The target was a molybdenum cofactor biosynthesis protein from Actinomycetes, or possibly a single domain of it. The binding site ran along an exposed helix and spread over the strands and loops beside it, offering a mix of small nonpolar side chains, histidines and scattered charges.

Target sequence: MSEHTTPTPGTAQPHATDPGSAHRHAVVIVASTRAAAGQAEDTTGPVLVAWLRDRGFAVPDAVVVADGEPVRDALLAALTSHPRVIVTTGGTGLSPTDHTPEMTEPLLERRLPGLVHALAARGAESTPTAVLSRGAAGTVGRTFVVNLPGSTGGVRDGIAVLDPILDHLCGQLEGRHEH

The starting design was a 66-residue minibinder, with two helices joined by a long loop.

Starting sequence: DDEEEEDDELVKRALKIYERLIKRNGGDFEIFFDDDDDESYSPTYKRIKRLQKRIIKALKKRRRRR

A model of the two together, with the target as the first chain:
Amino acid sequence: MSEHTTPTPGTAQPHATDPGSAHRHAVVIVASTRAAAGQAEDTTGPVLVAWLRDRGFAVPDAVVVADGEPVRDALLAALTSHPRVIVTTGGTGLSPTDHTPEMTEPLLERRLPGLVHALAARGAESTPTAVLSRGAAGTVGRTFVVNLPGSTGGVRDGIAVLDPILDHLCGQLEGRHEH
Amino acid sequence: DDEEEEDDELVKRALKIYERLIKRNGGDFEIFFDDDDDESYSPTYKRIKRLQKRIIKALKKRRRRR
Repeated sequence: MSEHTTPTPGTAQPHATDPGSAHRHAVVIVASTRAAAGQAEDTTGPVLVAWLRDRGFAVPDAVVVADGEPVRDALLAALTSHPRVIVTTGGTGLSPTDHTPEMTEPLLERRLPGLVHALAARGAESTPTAVLSRGAAGTVGRTFVVNLPGSTGGVRDGIAVLDPILDHLCGQLEGRHEH
Repeated sequence: DDEEEEDDELVKRALKIYERLIKRNGGDFEIFFDDDDDESYSPTYKRIKRLQKRIIKALKKRRRRR
């Protein structure tokens, strides 16, 4: 009896009893200097956009920017639209150009260290080096922000962690109480 | 100076985001602005609110040109 949910919503609809959730939108930011210059294909942005759209968010095409301060600028620009969710991919490792956590962390008002730990633990099931990722997660205003790795495997592992909790997390940001 | 120049670029990037959201959402952009639901007075949120005023003004101007 422990089934199996095949979440294939044909037409995603927001919750009708919460006006805030009826207009959820999200922004996906890809931190990749090569993709921003047109020198590499963005392979992770479309995956994240499709996932969030399938969960009922209004999501523009991914914003592709170079590593470093362009990530902070993209985060700030996205925040002006009051998205419920911002997901970044890339720039979370130890290479000299990997600065996404440093561009993200100063913007966060509250941190979610348990989520960061869960992301690392899930990634480690796929590859031991996932624990070297330095991604942050937290909130600013009513916006949830999370950094994911730049690999397709890292993005899939990130989705596996986020998907079961996403609606509850967004509901809390929208002021929903479940008593 | 440097922050004002950054803010000009942020407004341009934000307008691109809003145009795509508006296109997917049937044209109404006021649903993306939650004026009275501020839970934060952080420097980041204050900057966001200032930028939003510019963005709303620009979006309304573009709507009137139609």

All structures and binding outcomes here were computed, and none was measured. At each step, a script altered the incumbent, meaning the best design so far, and the variant was compared with it.

The first step combined Glu6Val, Phe32Tyr, Phe33Met and Ile55Phe. It seemed from the prediction that this variant bound less strongly than the incumbent. Binder Glu6 had formed a salt bridge with target Arg72, which valine could not replace. Binder Phe32 had rested on target His25, while Phe33 grazed target Thr80 and Ile55 lay against it. The variant had no reliable modelled placement, and no single change could be blamed.

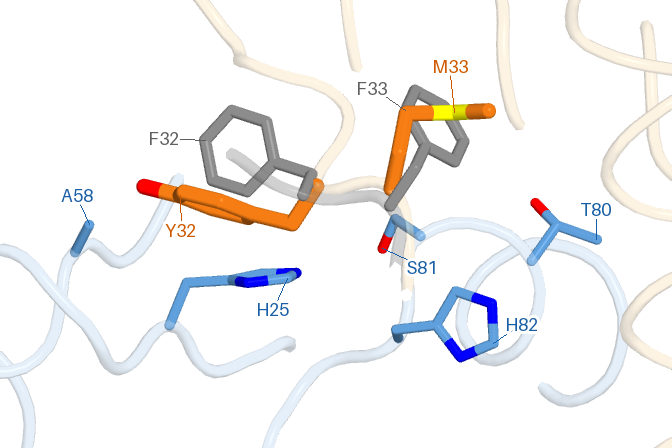
Phe32Tyr and Phe33Met near target His25, Thr80, Ser81 and His82, with old side chains in gray, new ones in orange and target residues in blue. Throughout, dashed lines are the polar contacts of just the one model drawn; only those that persist from model to model count as bonds in the text.

Next came Ala14Leu, in the binder's first helix. It probably left the binder holding the target more tightly, according to the model. Alanine had reached only target Ala77, whereas leucine covered Asp73, Leu76 and Ala77. The larger nonpolar side chain presumably filled spare room between the helices, outweighing the loss of two salt bridges elsewhere. Leu14 was carried forward.

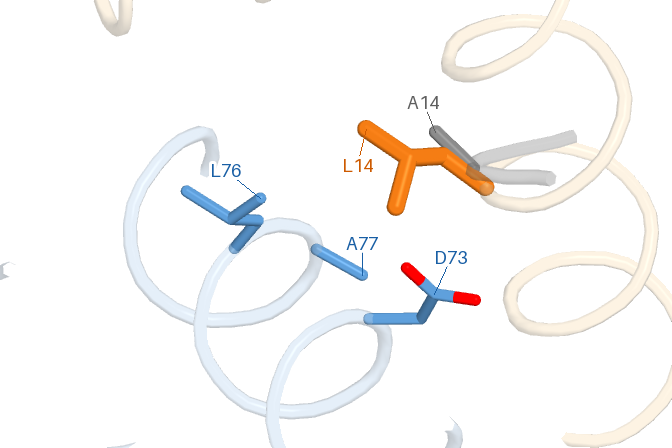
Ala14Leu beside target Asp73, Leu76 and Ala77, with the old binder laid onto the new pose.

The following step tried Leu14Val, and predicted affinity turned out lower. Leucine's three-residue footprint gave way to an uncertain binding arrangement. Valine is shorter and branches close to the backbone, so, like alanine, it may have lacked the reach this spot needed.

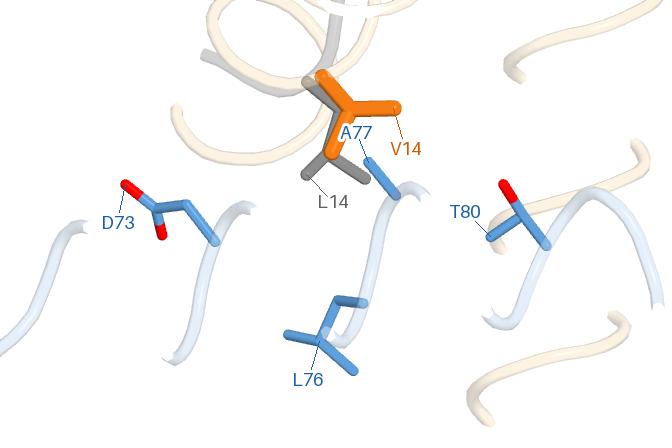
Leu14Val with target Asp73, Leu76, Ala77 and Thr80.

Ile17Tyr, Tyr18Ala, Phe32Val and Phe33Tyr then went in together. All told, the variant was predicted to bind far more weakly. Binder Ile17 had sat on target Asp73 and Ala77, and Tyr18 had hydrogen-bonded to target Thr80 and the backbone of Ala77. Both loop phenylalanines had touched the target too. With so much disturbed and no trustworthy model of the complex, the cause stayed open.

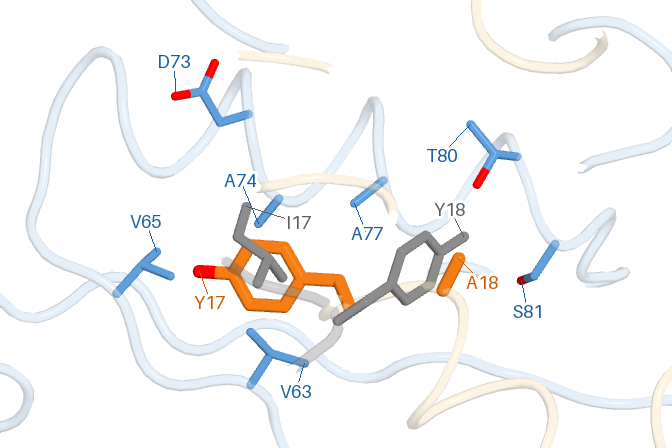
Ile17Tyr and Tyr18Ala facing target Asp73, Ala74, Ala77, Thr80 and Ser81.

The next change was Arg13Gln, which appeared in the calculations to weaken binding sharply. Binder Arg13 had lain against target Asp73 and formed a salt bridge with it, despite the like charge of target Arg72 nearby. Neutral glutamine could not supply that attraction, a plausible reason why the variant found no convincing position.

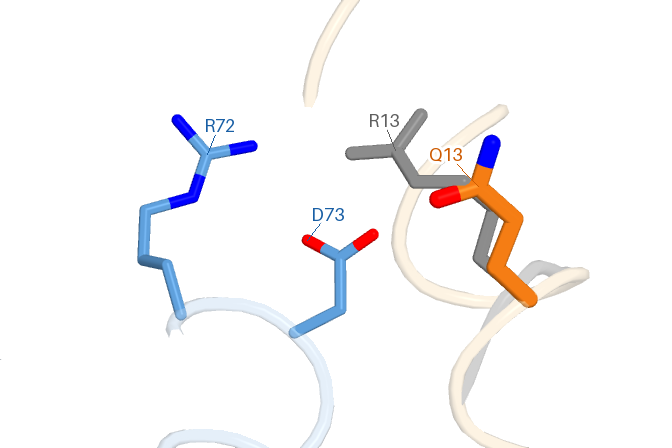
Arg13Gln beside target Arg72 and Asp73.

Phe29Tyr, in the binder's loop, probably left modelled binding about as tight as before. Either ring rested on target Pro60, and the added hydroxyl found no evident partner. The incumbent stayed.

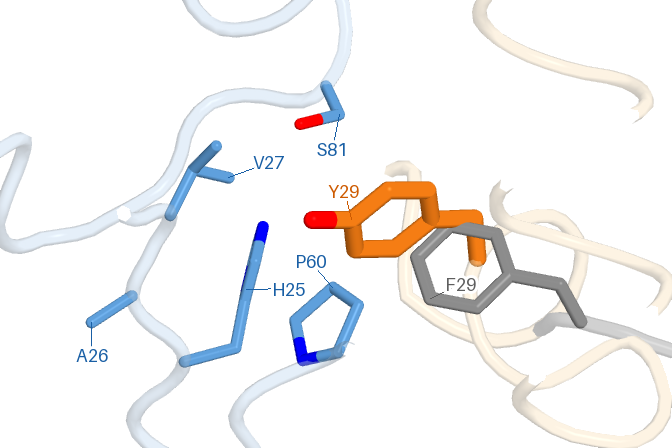
Phe29Tyr near target His25, Val27 and Pro60, with the old binder laid onto the new pose.

Computed affinity following Asp34Lys turned out essentially unchanged. Both side chains only brushed target His82, so the reversed charge apparently had little to act on. The binder kept Asp34.

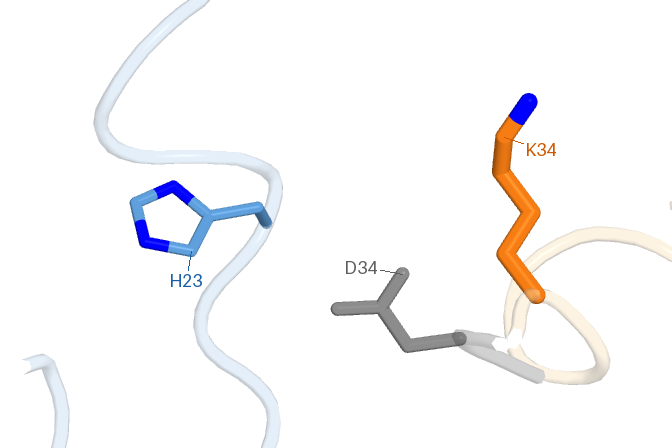
Asp34Lys with target His23.

Ile17Tyr then returned on its own. All told, this variant was expected to bind more weakly. Isoleucine had fitted against target Asp73 and Ala77, but with tyrosine the model could not settle on a binding mode. A bulky ring may have been too much for such a close approach between helices. The loss was smaller than in the earlier four-change variant, suggesting that the other changes there had added to the damage.

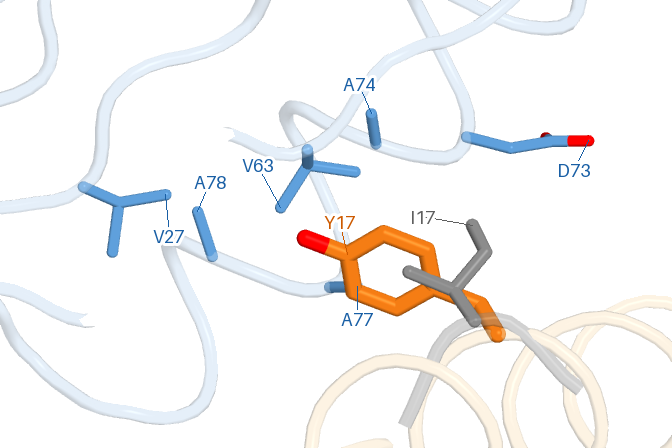
Ile17Tyr near target Val63, Asp73, Ala74 and Ala77, with the variant laid onto the earlier design's pose.

Asn25Leu altered the end of the binder's first helix. The variant seemed, in the model, to bind far more strongly than the incumbent. Asparagine had touched only target Pro60, while leucine spread across target His25, Ala58, Val59 and Pro60. The binder also shifted, bringing its Leu21 onto target Val27 and trading Tyr18's hydrogen bonds for packing against target Thr80 and Ser81. A nonpolar side chain likely suited this largely greasy patch much better than an amide. Leu25 joined the incumbent.

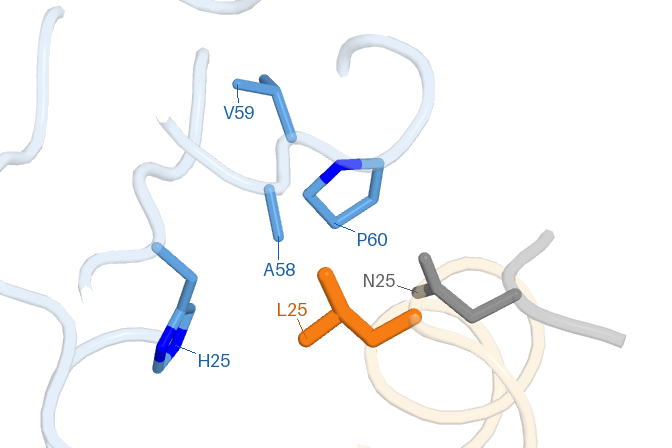
Asn25Leu against target His25, Ala58, Val59 and Pro60, with the old binder laid onto the new pose.

The next step brought Tyr18His, Asp28Ala and Ile48Leu. The prediction was that they left the binder holding on far less tightly. Binder Tyr18 had leaned on target Thr80 and Ser81, and Ile48, in the second helix, on target Leu79 and Thr80. Binder Asp28 had no lasting contact. Two neighboring packing positions had been reshaped at once, but the variant's placement was too uncertain to show which change mattered.

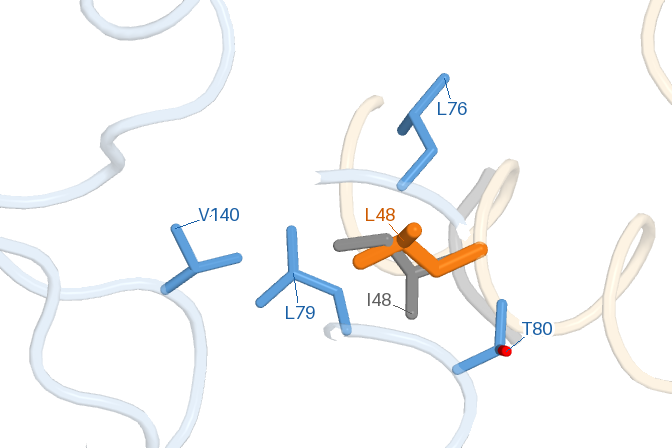
Ile48Leu among target Leu76, Leu79, Thr80 and Val140.

With Arg24Asn, Glu39Pro and Tyr45Met, predicted affinity came out higher. Binder position 24 gave up a salt bridge to target Asp61 but stayed on Pro60, and position 39 made no regular contact before or after. Binder Tyr45 had touched only target Gly141, whereas methionine also reached Val140, as did the neighboring binder Thr44. A flexible nonpolar chain may have settled better into that corner, though no change was tested alone. All three were kept.

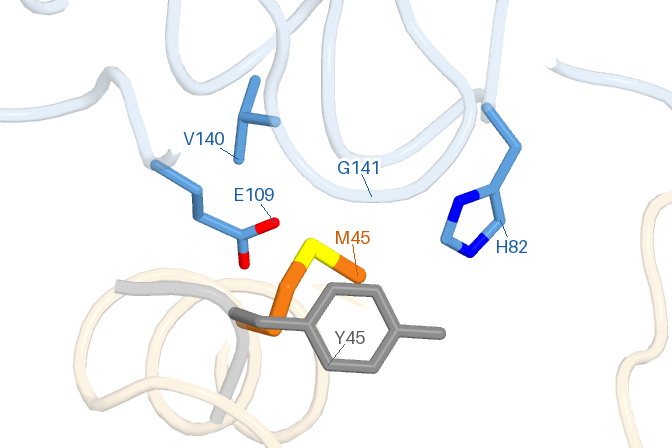
Tyr45Met near target His82, Glu109, Val140 and Gly141.

Ile17Leu, Phe33His and Ser42Ala followed. All told, the variant was computed to bind more weakly. Binder Leu17 retained target Asp73 and Ala74 but lost Ala77, and binder His33 no longer rested on target His82 as phenylalanine had. Binder Ala42, lacking serine's hydroxyl, lost the hydrogen bond to target Glu109. Any of these losses could have contributed, and new contacts elsewhere apparently did not make up for them.

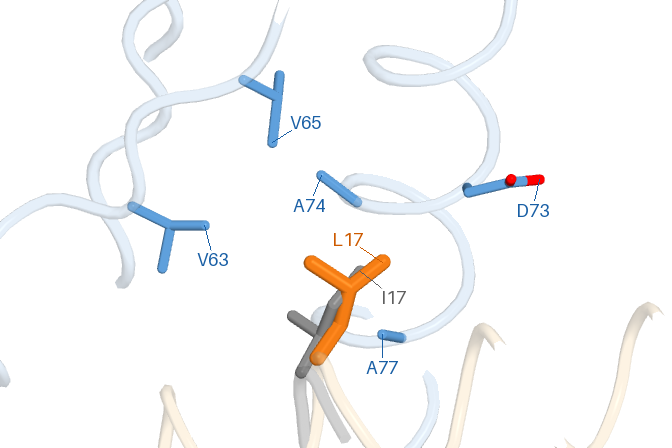
Ile17Leu beside target Val63, Asp73, Ala74 and Ala77.

Then came Phe29Ile, Thr44Ser and Leu51Phe. It seemed that this variant bound far less strongly, going by the prediction. Binder position 29 lost its hold on target His25. Binder Ser44 hydrogen-bonded to the backbone of target Pro106 but gave up threonine's packing on Leu107 and Val140. Binder Phe51 merely skimmed target Leu76, where leucine had sat firmly. Nonpolar contact thinned at all three sites, which probably explained the combined drop.

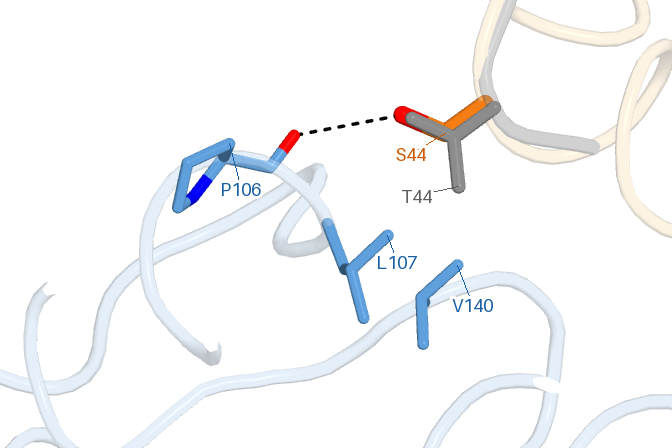
Thr44Ser with target Pro106, Leu107 and Val140.

Met45Glu probably loosened the binder's grip, by the model's estimate. Glutamate still touched target Gly141, but lost Val140 and placed a negative charge near target Glu109. Repulsion and poorer packing were both plausible costs, and Met45 stayed.

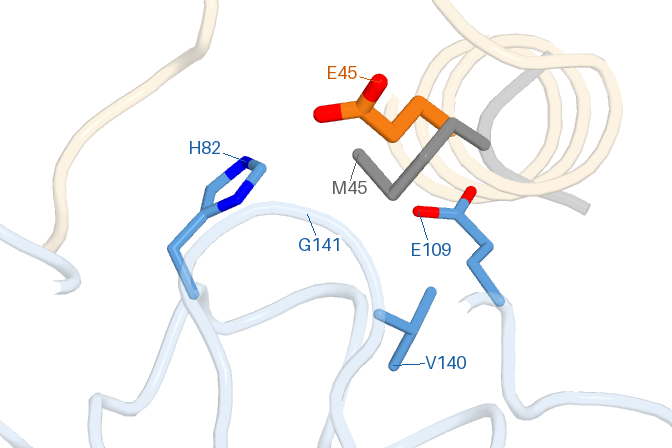
Met45Glu near target Glu109, Val140 and Gly141.

The next step combined Tyr18Ala, Asp28Asn, Lys49Arg and Gln52Arg, and computed affinity turned out higher. Binder Ala18 left target Thr80 and Ser81 and only grazed Ala77. Binder Arg52 kept glutamine's hydrogen bond to the backbone of target Thr80, and lay against His82 instead of hydrogen-bonding to it. Binder positions 28 and 49 had no steady partners either way.

Elsewhere, binder Arg20 gained a hydrogen bond to the backbone of target Val64, and binder Asn24 gained two to the backbone of target Asp61. Removing the tyrosine may have let the first helix reseat, but the credit belonged to the group, and all four changes were carried forward. Tyr18Ala had also been in an earlier, much poorer variant, a reminder that a combined result says little about any one change.

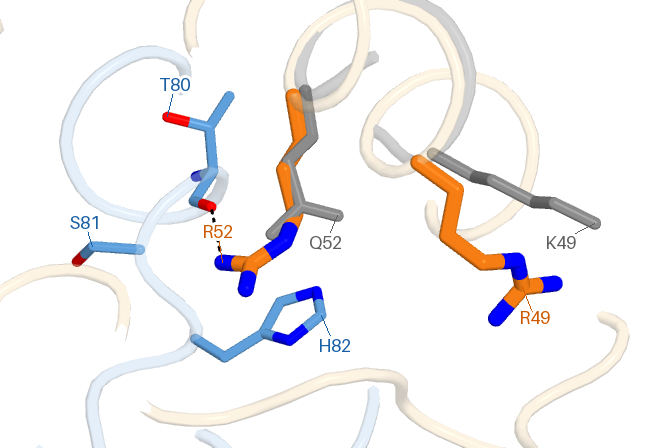
Gln52Arg and Lys49Arg with target Thr80, Ser81 and His82.

Asp34Pro came next. All told, the variant was predicted to bind much as the incumbent did. Aspartate had brushed target His23, and proline just as lightly touched target His25 and Ser81. As with lysine earlier, this loop position seemed too peripheral to matter, and the change was dropped.

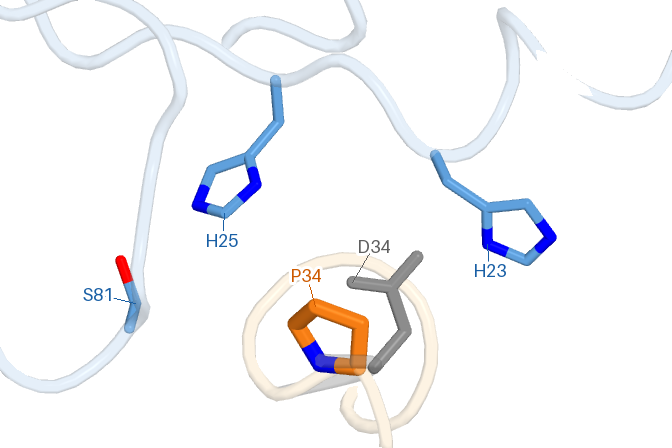
Asp34Pro near target His23, His25 and Ser81.

The Ile55Leu variant seemed to bind about as strongly as the incumbent in the model. Both isomers lay on target Thr80, which apparently accepted either shape at this point on the binder's second helix. Ile55 was retained.

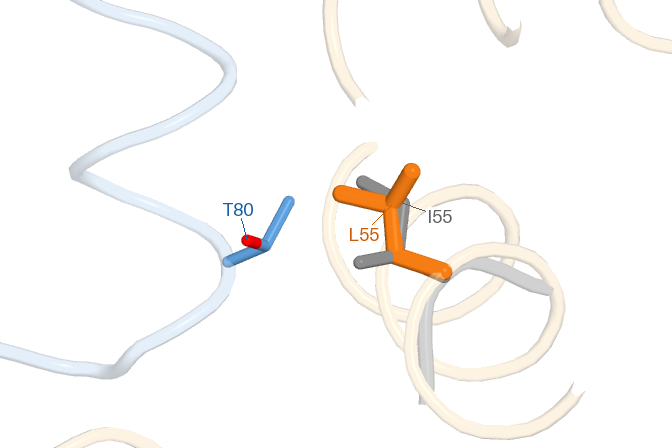
Ile55Leu against target Thr80.

Arg13Glu probably left the binder less tightly bound, the calculations suggested. The salt bridge to target Asp73 vanished, and glutamate made only glancing contact with that residue. The hydrogen bonds from binder Arg20 and Asn24 to the target's backbone went too. Together with the glutamine result, this suggested that pairing with Asp73 helped seat the whole helix and mattered more than avoiding target Arg72.

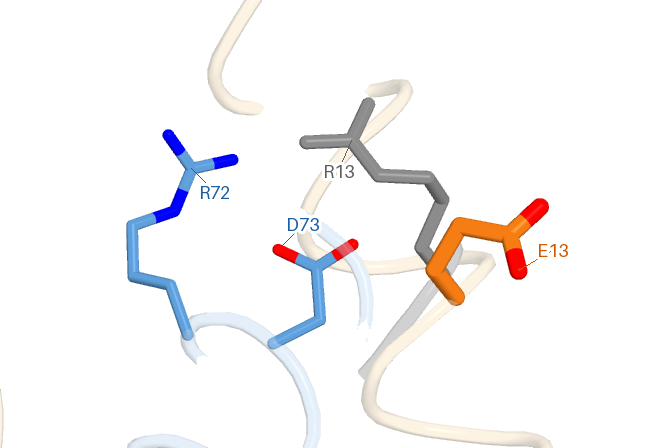
Arg13Glu beside target Arg72 and Asp73.

The best design overall carried Ala14Leu, Tyr18Ala, Arg24Asn, Asn25Leu, Asp28Asn, Glu39Pro, Tyr45Met, Lys49Arg and Gln52Arg. It was predicted to bind far more strongly than the starting design, with a confidently modelled interface.

Final sequence: DDEEEEDDELVKRLLKIAERLIKNLGGNFEIFFDDDDDPSYSPTMKRIRRLRKRIIKALKKRRRRR

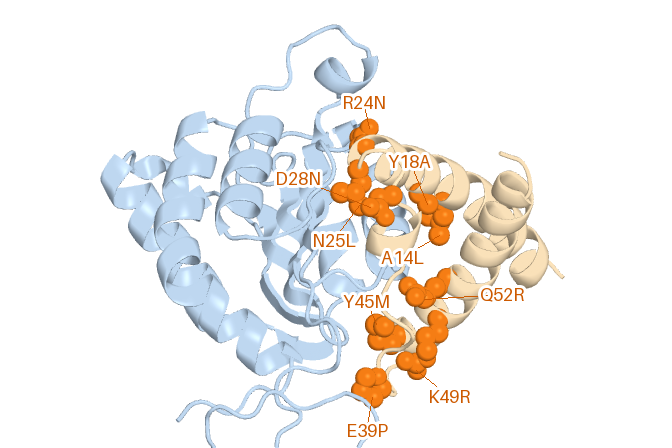
The whole final complex, with the target in pale blue, the binder in pale orange and side chains that differ from the start as orange spheres.

The clearest preferences in the predictions lay along the binder's first helix. They favored arginine at 13 to pair with target Asp73, leucine at 14 to cover target Leu76 and Ala77, and leucine at 25 on the patch around target Val59 and Pro60. Isoleucine suited binder position 17, while Leu21 covered target Val27, Pro60 and Val63, and Arg20 and Asn24 hydrogen-bonded to the target's backbone.

Further along the binder, where most evidence came from combined changes, the favored design placed Ser40 and Ser42 against target Glu109, Thr44 and Met45 on target Val140, and Ile48, Arg52 and Ile55 around target Thr80. Binder position 34 tolerated very different side chains, and 29 and 55 accepted close relatives. The predictions argued against a neutral or acidic residue at binder position 13, a short side chain at 14, a bulky ring at 17, a polar amide at 25, and a negative charge at 45 beside target Glu109.